The target here is muconolactone delta-isomerase from Streptomyces, and the binder is a nanobody, a single-domain antibody that meets its target mainly through three loops, CDR1, CDR2 and CDR3. Every structure and every reported effect below is computed, not measured: each comparison rests on an interface score derived from a structure prediction model.

Target sequence: MLSDPDESVSGMETAPTPDSGGEEHAVIAHFRLAGEGLGDADQRKLVYEAQRAMAAVTEEANVGEVDGNEFGGGKAVVYAYGPDADALFKVIEPILRGLPFRPAHVVLRRGDDASRVDL

Starting nanobody: QVQLQESGGGLVQAGESLRLSCAASGGTSSTLTMGWFRQAPGKEREFVASIFVYTGSTYAMDFVKGRFTISRDNSKNTLYLQMNSLKPEDTAVYYCAALNRFRKRLKPEDVDYWGQGTQVTVSS

Computed backbone of the complex, before any changes:
């Protein structure tokens, strides 16, 4: 049982989670780029291409939306959200695995739960 | 398993045009990049142009830029190469390629699936 202190319901959790109804799930993909900083233009372009591809497939399958990215410290992070992280990940996983950047992993957040998938 | 079938090759005179097609079938949902290569007799396979399947973003090598246009019809799952102003040096077998990864400039070792090729012969 893995939980975030803000979202934990196991063990001795004395404070209630403020909002557990209608929880939005997340799929957060992390990639190590070559070098430091923001990555070079070709690397950022590949991440943007993947993000656009993810947006298309998530809209078509009606499983969520891709909303945000970050570049810095030699890393790229892509954020996707929806009502069911597993359904969302199933749709976008082939696209994420198509990026060449390693190491890479994905965090699936399901309310109080989080799990990690290495790419 | 992705299957690729090229068509549209033939014999043409220098200066004429041809449009190559590549029909893709099978488990194409993981395909992220498609492209064209060519191989002239006695030479290695040479990358020509590529397209990102979901966005339609394209790239072409300088030796064909302005003359060849890669495109894709998503509804037919078909890749095209429009070849204009053909020259004798464009004579080659043209191969369709598909990849389960993002790549702008392709190498043969990046390719997951190949077509069987279609012959283009340009006479002077």
């Amino acid at each position: 049982m893995l939980s975030d202190p803000d979202e934990s319901v196991s063990g001795m959790e004395t404070a209630p989670t403020p909002d557990s109804g209608g929880e939005e799930h997340a799929v957060i993909a992390h990639f190590r780029l070559a070098g430091e900083g923001l990555g070079d233009a070709d690397q950022r372009k590949l991440v943007y291409e993947a993000q656009r591809a993810m947006a298309a497939v998530t809209e078509e399958a009606n499983v969520g939306e891709v909303d945000g990215n970050e570049f810095g410290g030699g890393k790229a992070v892509v954020y996707a959200y929806g009502p069911d992280a597993d359904a969302l990940f199933k749709v976008i996983e082939p696209i994420l695995r198509g990026l060449p950047f390693r190491p890479a992993h994905v965090v699936l957040r399901r309310g109080d739960d989080a799990s990690r998938v290495d790419l | 398993q992705v299957q690729l079938q090229e068509s549209g090759g033939g014999l043409v005179q220098a200066g004429e045009s041809l449009r190559l097609s590549c029909a893709a079938s099978g488990g194409t949902s993981s395909t992220l990049t498609m492209g064209w290569f060519r191989q002239a007799p006695g030479k290695e396979r040479e990358f020509v142009a590529s397209i990102f399947v979901y966005t339609g973003s394209t790239y072409a090598m300088d030796f064909v830029k302005g003359r060849f246009t890669i495109s894709r019809d998503n509804s037919k799952n078909t890749l095209y190469l429009q070849m204009n102003s053909l020259k004798p040096e464009d004579t080659a077998v043209y191969y369709c390629a598909a990849l389960n990864r993002f790549r702008k400039r392709l190498k043969p070792e990046d390719v997951d699936y190949w077509g069987q090729g279609t012959q283009v012969t340009v006479s002077s």

Residues are numbered sequentially along each chain, not by an antibody numbering scheme.

In the starting model, the nanobody sat across two helical stretches of the target. One carries Leu46, Glu49, Ala50, Arg52, Ala53 and Val57; the other carries Pro94, Ile95 and Gly98, with Leu99 in the loop just after it. From CDR1, the binder's Leu32 rested on target Ile95. From CDR2, Phe52 lay against Glu49, Tyr54 covered Ala53 and Val57, Thr55 hydrogen-bonded to Glu49 while also touching Arg52, and Ser57 made another hydrogen bond to Glu49. From CDR3, Arg101 leaned on Gly98, and Phe102 reached the greasiest part of the site, touching Glu49, Ala50, Ile95, Gly98 and Leu99, while its backbone hydrogen-bonded to the backbone of Gly98. This was the first working design, the reference against which a candidate is judged until a better one replaces it.

The first candidate carried two mutations, Y54Q in CDR2 and R103H in CDR3. It ranked worse, so the working design was unchanged. Tyr54 had covered target Ala53 and Val57, whereas Arg103 had only grazed Gly98 and Pro100. The model did not place either new side chain with confidence, so their contacts are unknown. A plausible reason is that glutamine, polar and without a ring, is a poor partner for alanine and valine.

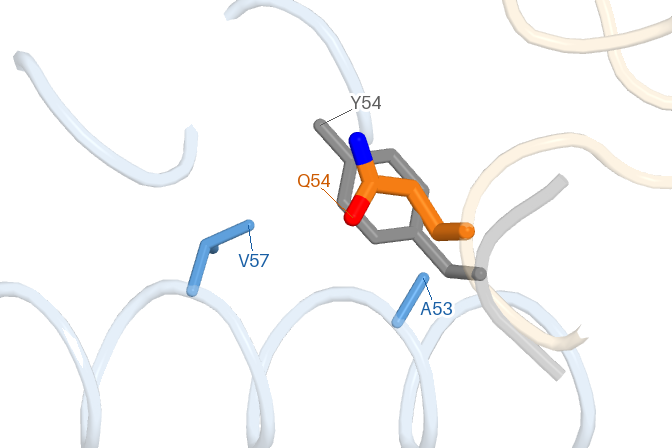
Y54Q near target residues Ala53 and Val57, with the old side chain gray, the new one orange and the target blue. Here and below, any dashes link polar atoms that lie close in one sampled model; the description keeps to bonds found in a majority of the models.

The second candidate combined Y54W, S57N and F102L. Its predicted effect was negative, and the working design stayed in place. Tyr54 had its contacts with Ala53 and Val57, Ser57 its hydrogen bond to Glu49, and Phe102 its broad hydrophobic contact around Ile95 and Leu99. None of the replacements was positioned reliably. Leucine is greasy but lacks phenylalanine's flat ring, which may have mattered; with three changes at once, the loss cannot be assigned.

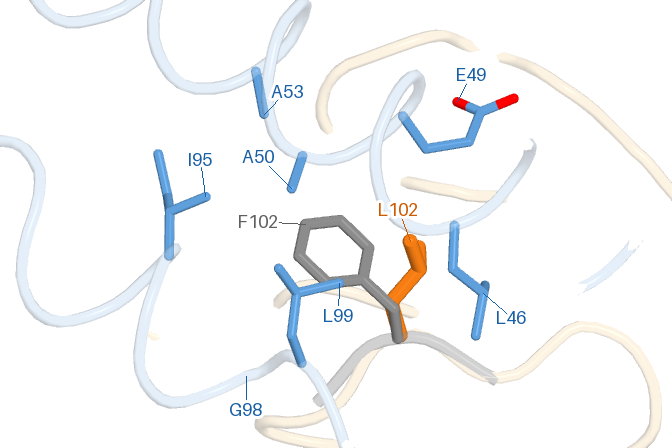
F102L laid onto the earlier design's pose, near target residues Ala50, Ile95, Gly98 and Leu99.

Next came Y54Q again, this time with F102Y. By the score this candidate was inferior, and it was set aside. Phe102 touched Ala50, Ile95 and Leu99, all nonpolar, and tyrosine would bring a polar hydroxyl to that neighborhood. That may have been unwelcome, but Y54Q was present too, and the model was unsure of both new side chains.

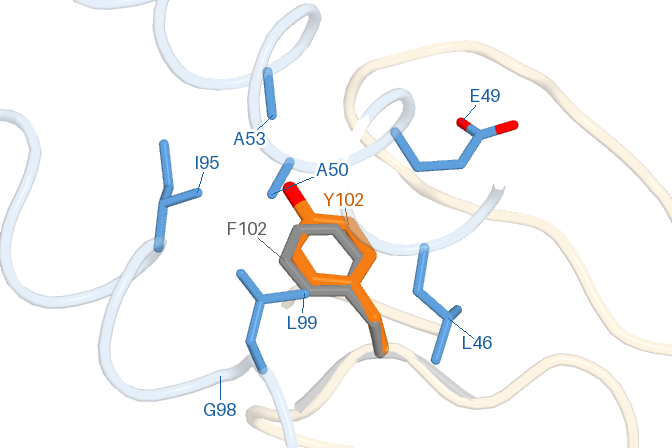
F102Y laid onto the earlier design's pose, near target residues Ala50, Ile95, Gly98 and Leu99.

The fourth candidate paired T55H in CDR2 with R103Y in CDR3. It ranked worse than the working design, which was kept. Thr55 had done two jobs, hydrogen-bonding to target Glu49 and resting against Glu49 and Arg52, while Arg103 made only glancing contact with Gly98 and Pro100. Histidine is much bulkier than threonine, so it may not have fitted the same space, though its modelled position was too uncertain to show this.

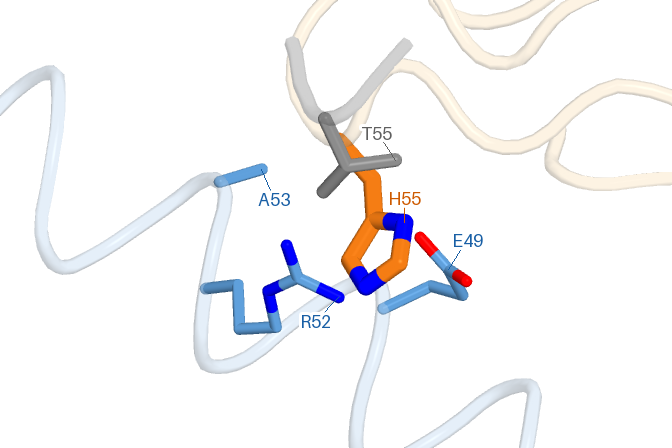
T55H laid onto the earlier design's pose, near target residues Glu49, Arg52 and Ala53.

L32F and R103K were then tried together. The predicted effect was negative, and neither mutation was carried forward. Leu32 was the CDR1 residue resting on Ile95; phenylalanine is also hydrophobic but larger, and may have been too big there. R103K kept the positive charge at a position with little contact to lose. No dependable contacts were predicted for either replacement.

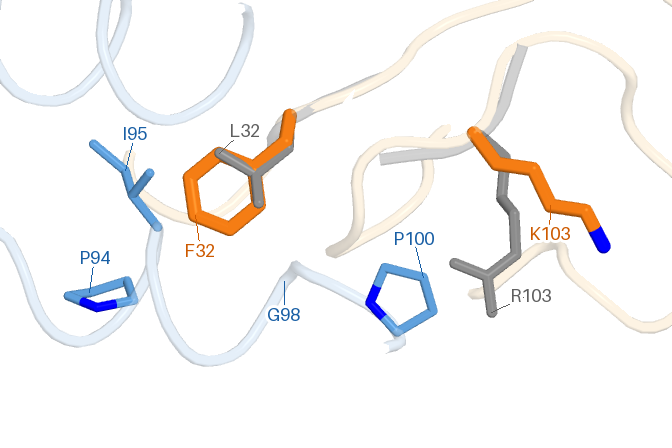
L32F and R103K laid onto the earlier design's pose, near target residues Pro94, Ile95, Gly98 and Pro100.

The sixth candidate spread its changes over all three loops: S30D, F52Y and F102W. It was inferior by the score, leaving the working design as it was. Ser30 had brushed Pro94, Phe52 had lain on Glu49, and Phe102 had filled the contact around Ala50, Ile95 and Leu99. Tryptophan keeps an aromatic ring but is larger than phenylalanine, so crowding is one possible explanation. The uncertain model could not say which of the three changes did the harm.

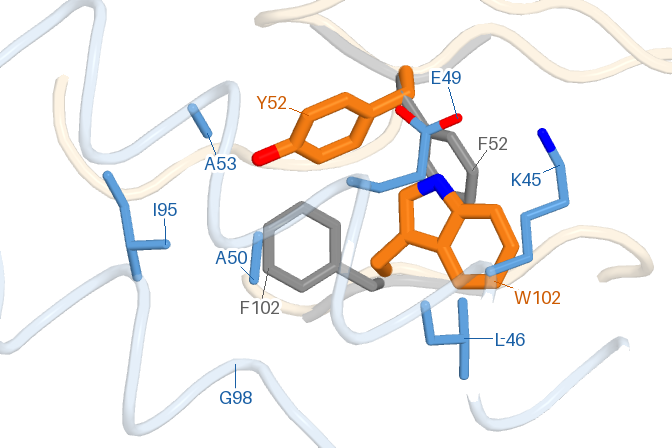
F102W and F52Y laid onto the earlier design's pose, near target residues Leu46, Glu49, Ala50 and Ile95.

The seventh candidate held S57T in CDR2 and R103N in CDR3. It ranked far better and became the new working design. Ser57 had hydrogen-bonded to target Glu49; Thr57 kept that bond and also rested against the same residue. Threonine's extra methyl group probably supplied the added contact. Asn103 gave up the faint touch of Arg103 on Gly98 and Pro100, apparently at no great cost. Elsewhere, the unchanged Phe102 now reached Leu46. The two mutations were never separated, so the gain belongs to the pair.

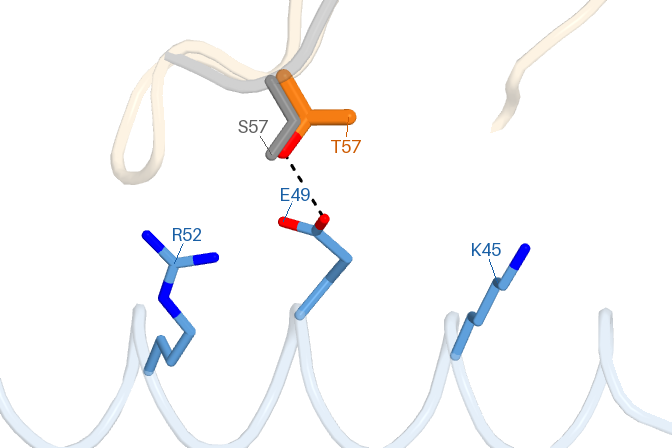
S57T near target residues Lys45, Glu49 and Arg52.

From this new base, S30D and R101Q were tested. The candidate ranked far worse, and the design with Thr57 and Asn103 was retained. Ser30 barely met Pro94, but Arg101 rested on Gly98. Glutamine is shorter than arginine and uncharged, and either difference might have weakened that contact. The new arrangement was not predicted with confidence.

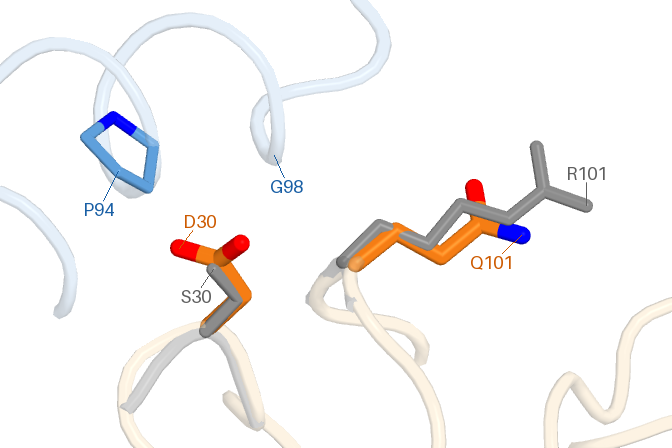
R101Q and S30D laid onto the earlier design's pose, near target residues Pro94 and Gly98.

S30R, F52L and N100D made up the ninth candidate. By the score it was far inferior, so nothing was carried over. In the working design, Phe52 now lay on both Leu46 and Glu49, while Ser30 and Asn100 made only marginal contact, the first with Pro94 and the second with Pro94 and Gly98. Leucine would remove the aromatic ring at position 52, a likely handicap, but two other changes came with it and no new contact was clearly resolved.

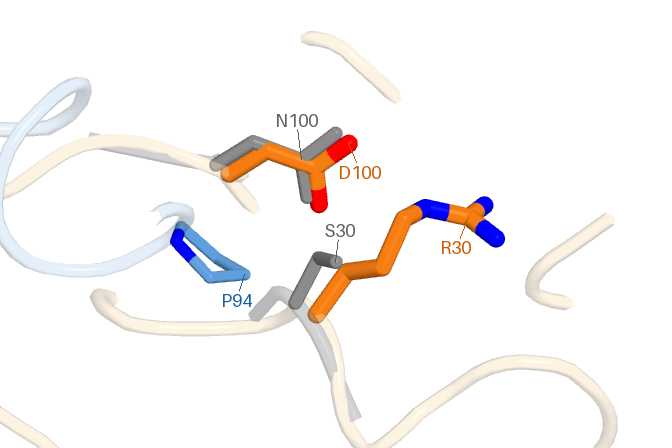
S30R and N100D laid onto the earlier design's pose, near target residue Pro94.

The tenth candidate brought together L32V, N100K and R101S. The predicted effect was strongly negative, and the working design remained. Leu32 touched Ile95 and Gly98, and Arg101 also rested on Gly98. Valine and serine are both smaller than the residues they replaced, so lost reach is a reasonable guess. Again, the side chains could not be placed with assurance.

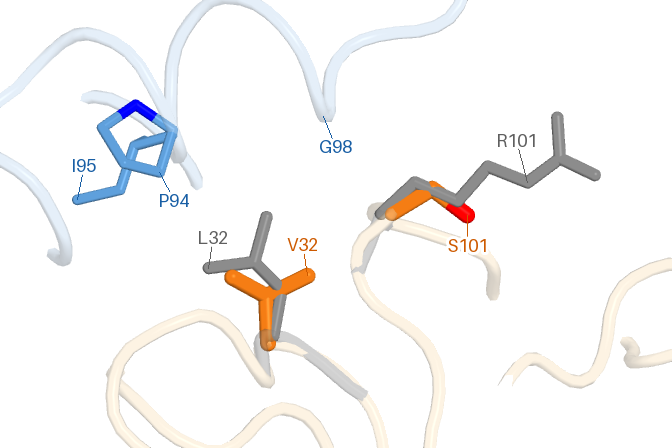
L32V and R101S laid onto the earlier design's pose, near target residues Pro94, Ile95 and Gly98.

F52Y returned in the eleventh candidate, alongside N100K and R101I. This combination ranked far worse and was dropped. Phe52 had been in contact with Leu46 and Glu49, Asn100 had skimmed Pro94 and Gly98, and Arg101 had leaned on Gly98. Isoleucine lacks arginine's length and charge, which may have counted against it. The result did not show whether tyrosine at position 52 helped or hurt.

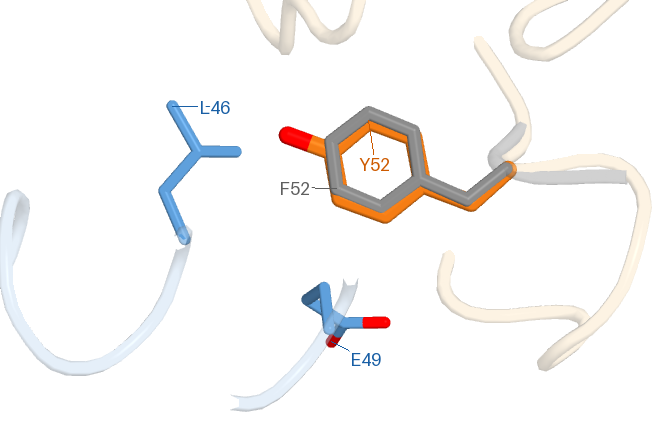
F52Y laid onto the earlier design's pose, near target residues Leu46 and Glu49.

The twelfth candidate also contained F52Y, now with K104G and R105K. It was superior by the score, a plain improvement, and became the working design. Tyr52 held the same contacts as Phe52, touching Leu46 and Glu49. Tyrosine keeps the ring and adds a polar hydroxyl, which may suit a site shared by a greasy leucine and a charged glutamate. Neither position 104 nor 105 had a steady target contact before or after, so the contacts do not explain what those two changes contributed. Comparison with the previous candidate suggests that tyrosine was not the main problem there, although the companion mutations differed.

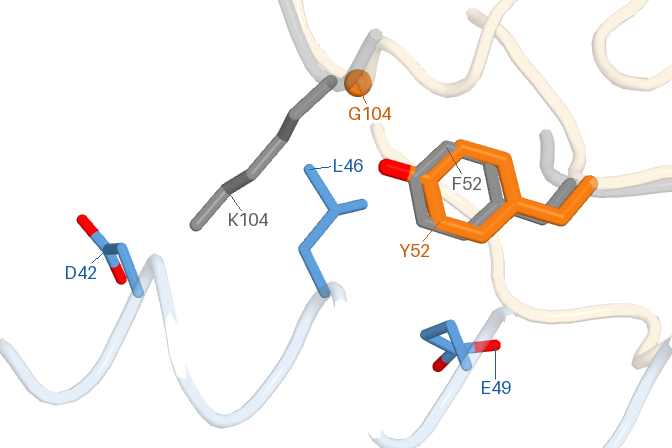
F52Y and K104G near target residues Asp42, Leu46 and Glu49.

With Tyr52 now in place, Y52S, Y54W and N100Y were tried. The candidate ranked far worse, and all three were discarded. Tyr52 touched Leu46 and Glu49, and Tyr54 now reached Ile95 as well as Ala53 and Val57. Serine is too small to replace the tyrosine ring, which could account for part of the loss. Asn100, by contrast, only grazed Gly98. The model offered no trustworthy view of the replacements.

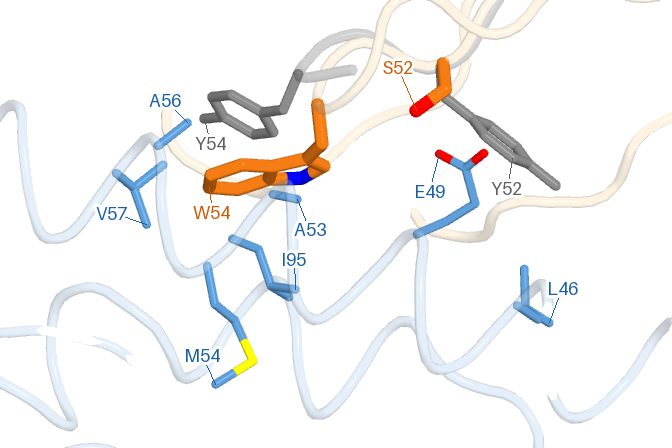
Y54W and Y52S laid onto the earlier design's pose, near target residues Leu46, Glu49, Ala53, Val57 and Ile95.

The fourteenth candidate changed L32S in CDR1 and N100L in CDR3. Its predicted effect was heavily negative, so the working design did not change. Leu32 had been resting on Ile95; serine is small and polar, a weak match for that hydrophobic partner. Leucine at position 100 added greasy bulk where there had been only slight contact with Gly98, but its effect was not isolated and its placement was unclear.

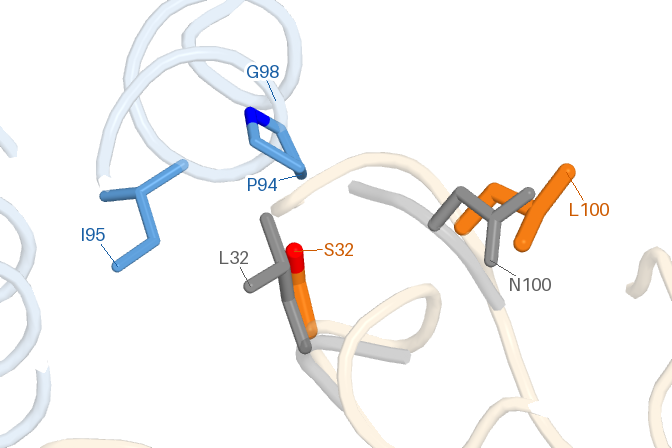
L32S and N100L laid onto the earlier design's pose, near target residues Pro94, Ile95 and Gly98.

Y54M and T55E, neighbors in CDR2, formed the fifteenth candidate. It was far inferior by the score and was rejected. Tyr54 had covered Ala53, Val57 and Ile95, and Thr55 had hydrogen-bonded to Glu49 while touching Arg52. A glutamate at position 55 would put a second negative charge close to Glu49, so repulsion is a likely contributor. Methionine also removed a ring, and the two effects cannot be told apart.

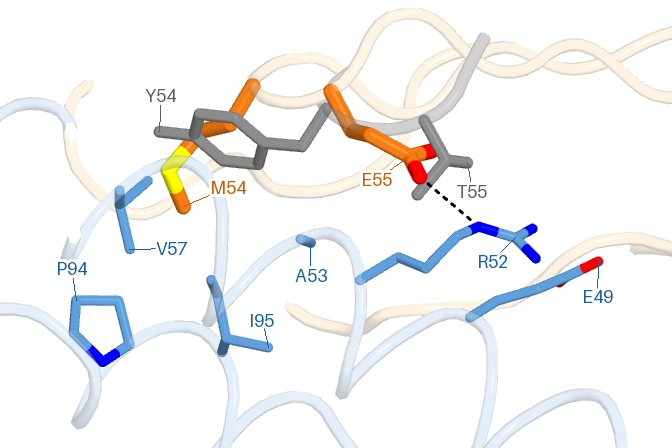
T55E and Y54M near target residues Glu49, Arg52, Ala53, Val57 and Ile95.

The sixteenth candidate introduced methionine twice, as L32M and Y52M. It ranked far worse, and the working design was kept. Leu32 had met Ile95, and Tyr52 had met Leu46 and Glu49. Methionine is hydrophobic but flexible and has no ring, so it may have been a poor stand-in for tyrosine. Whether L32M alone would have been tolerated is unknown.

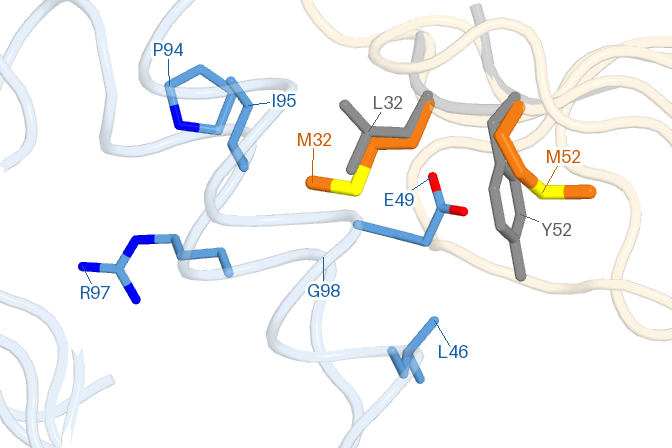
L32M and Y52M laid onto the earlier design's pose, near target residues Leu46, Glu49, Ile95 and Gly98.

S29T, Y52D and F102S came next. The predicted effect was strongly negative, and the candidate went no further. Ser29 had hardly met Pro94, but Phe102 touched Leu46, Ala50, Ile95, Gly98 and Leu99, and Tyr52 touched Leu46 and Glu49. Serine would leave much of the hydrophobic contact unfilled, and aspartate would set a negative charge near Glu49. Either could have been costly, though no reliable new contacts were available to confirm it.

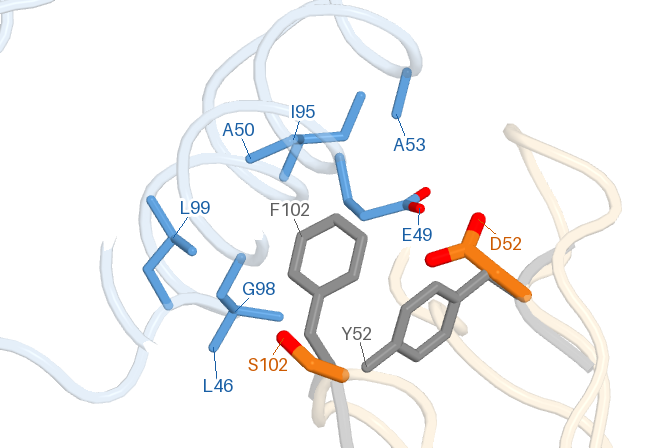
F102S and Y52D laid onto the earlier design's pose, near target residues Leu46, Glu49, Ala50, Ile95 and Leu99.

The last candidate joined S30D to T55Y. It ranked far worse than the working design, which therefore stood. Thr55 had hydrogen-bonded to Glu49 and rested on Glu49 and Arg52; tyrosine is far larger and may have been too bulky for that place. Ser30 had made only faint contact with Pro94. The model did not settle where either new side chain went.

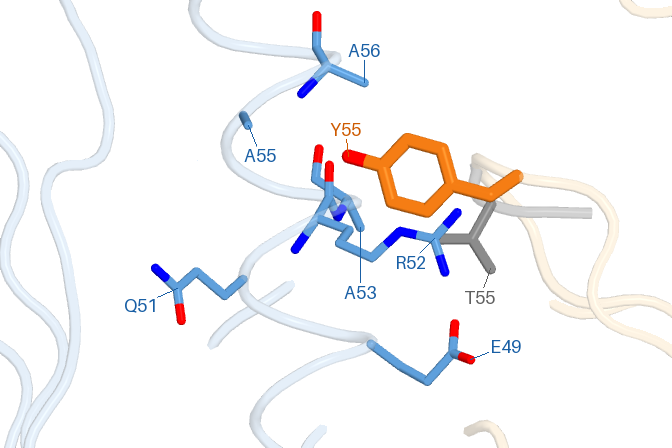
T55Y laid onto the earlier design's pose, near target residues Glu49, Arg52 and Ala53.

The best design overall was therefore the twelfth candidate, which carries F52Y, S57T, R103N, K104G and R105K relative to the start. It ranked far better than the starting design, and its interface was predicted with confidence.

Final nanobody: QVQLQESGGGLVQAGESLRLSCAASGGTSSTLTMGWFRQAPGKEREFVASIYVYTGTTYAMDFVKGRFTISRDNSKNTLYLQMNSLKPEDTAVYYCAALNRFNGKLKPEDVDYWGQGTQVTVSS

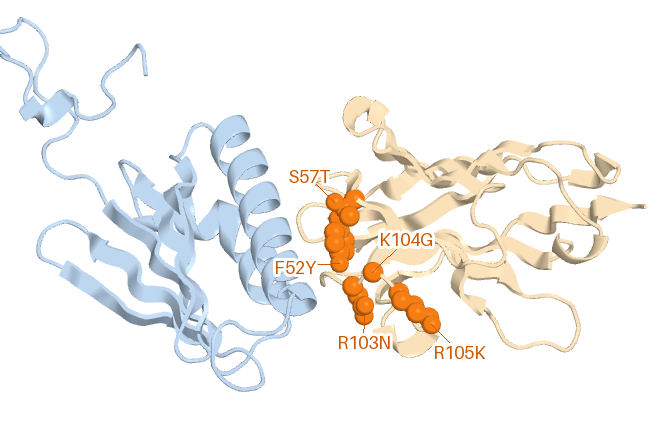
The whole final complex, with the target pale blue, the binder pale orange and the side chains that differ from the start shown as orange spheres.

For this target, the predictions favor a greasy center with a polar edge. At the center, Phe102 of the binder meets Leu46, Ala50, Ile95, Gly98 and Leu99. Leucine, tyrosine, tryptophan and serine there all appeared in candidates that ranked worse, so phenylalanine is the choice to keep, although each came with other changes. Leu32, against Ile95, is similar: phenylalanine, valine, serine and methionine all featured in losing combinations. Tyr54, over Ala53, Val57 and Ile95, also looks best left alone, since glutamine, tryptophan and methionine brought no gain in any combination.

The polar edge is built around target Glu49. The predictions favor small hydroxyl-bearing side chains here: threonine at position 55, and threonine at position 57, where it kept the hydrogen bond and added contact. Bulk or negative charge at position 55 is best avoided. At position 52, an aromatic residue facing Leu46 and Glu49 is favored; tyrosine was part of the best design, while leucine, serine, methionine and aspartate were all in candidates that fell far behind.

Around the rim, the advice is more tentative. Every candidate that changed Arg101 or Asn100 ranked far worse, which argues for leaving both in place even though Asn100 makes little contact. Ser30 gave no reward for either charge. Positions 103, 104 and 105 seem more permissive, since changes there were part of the improved designs, but their own share of the gain remains unknown.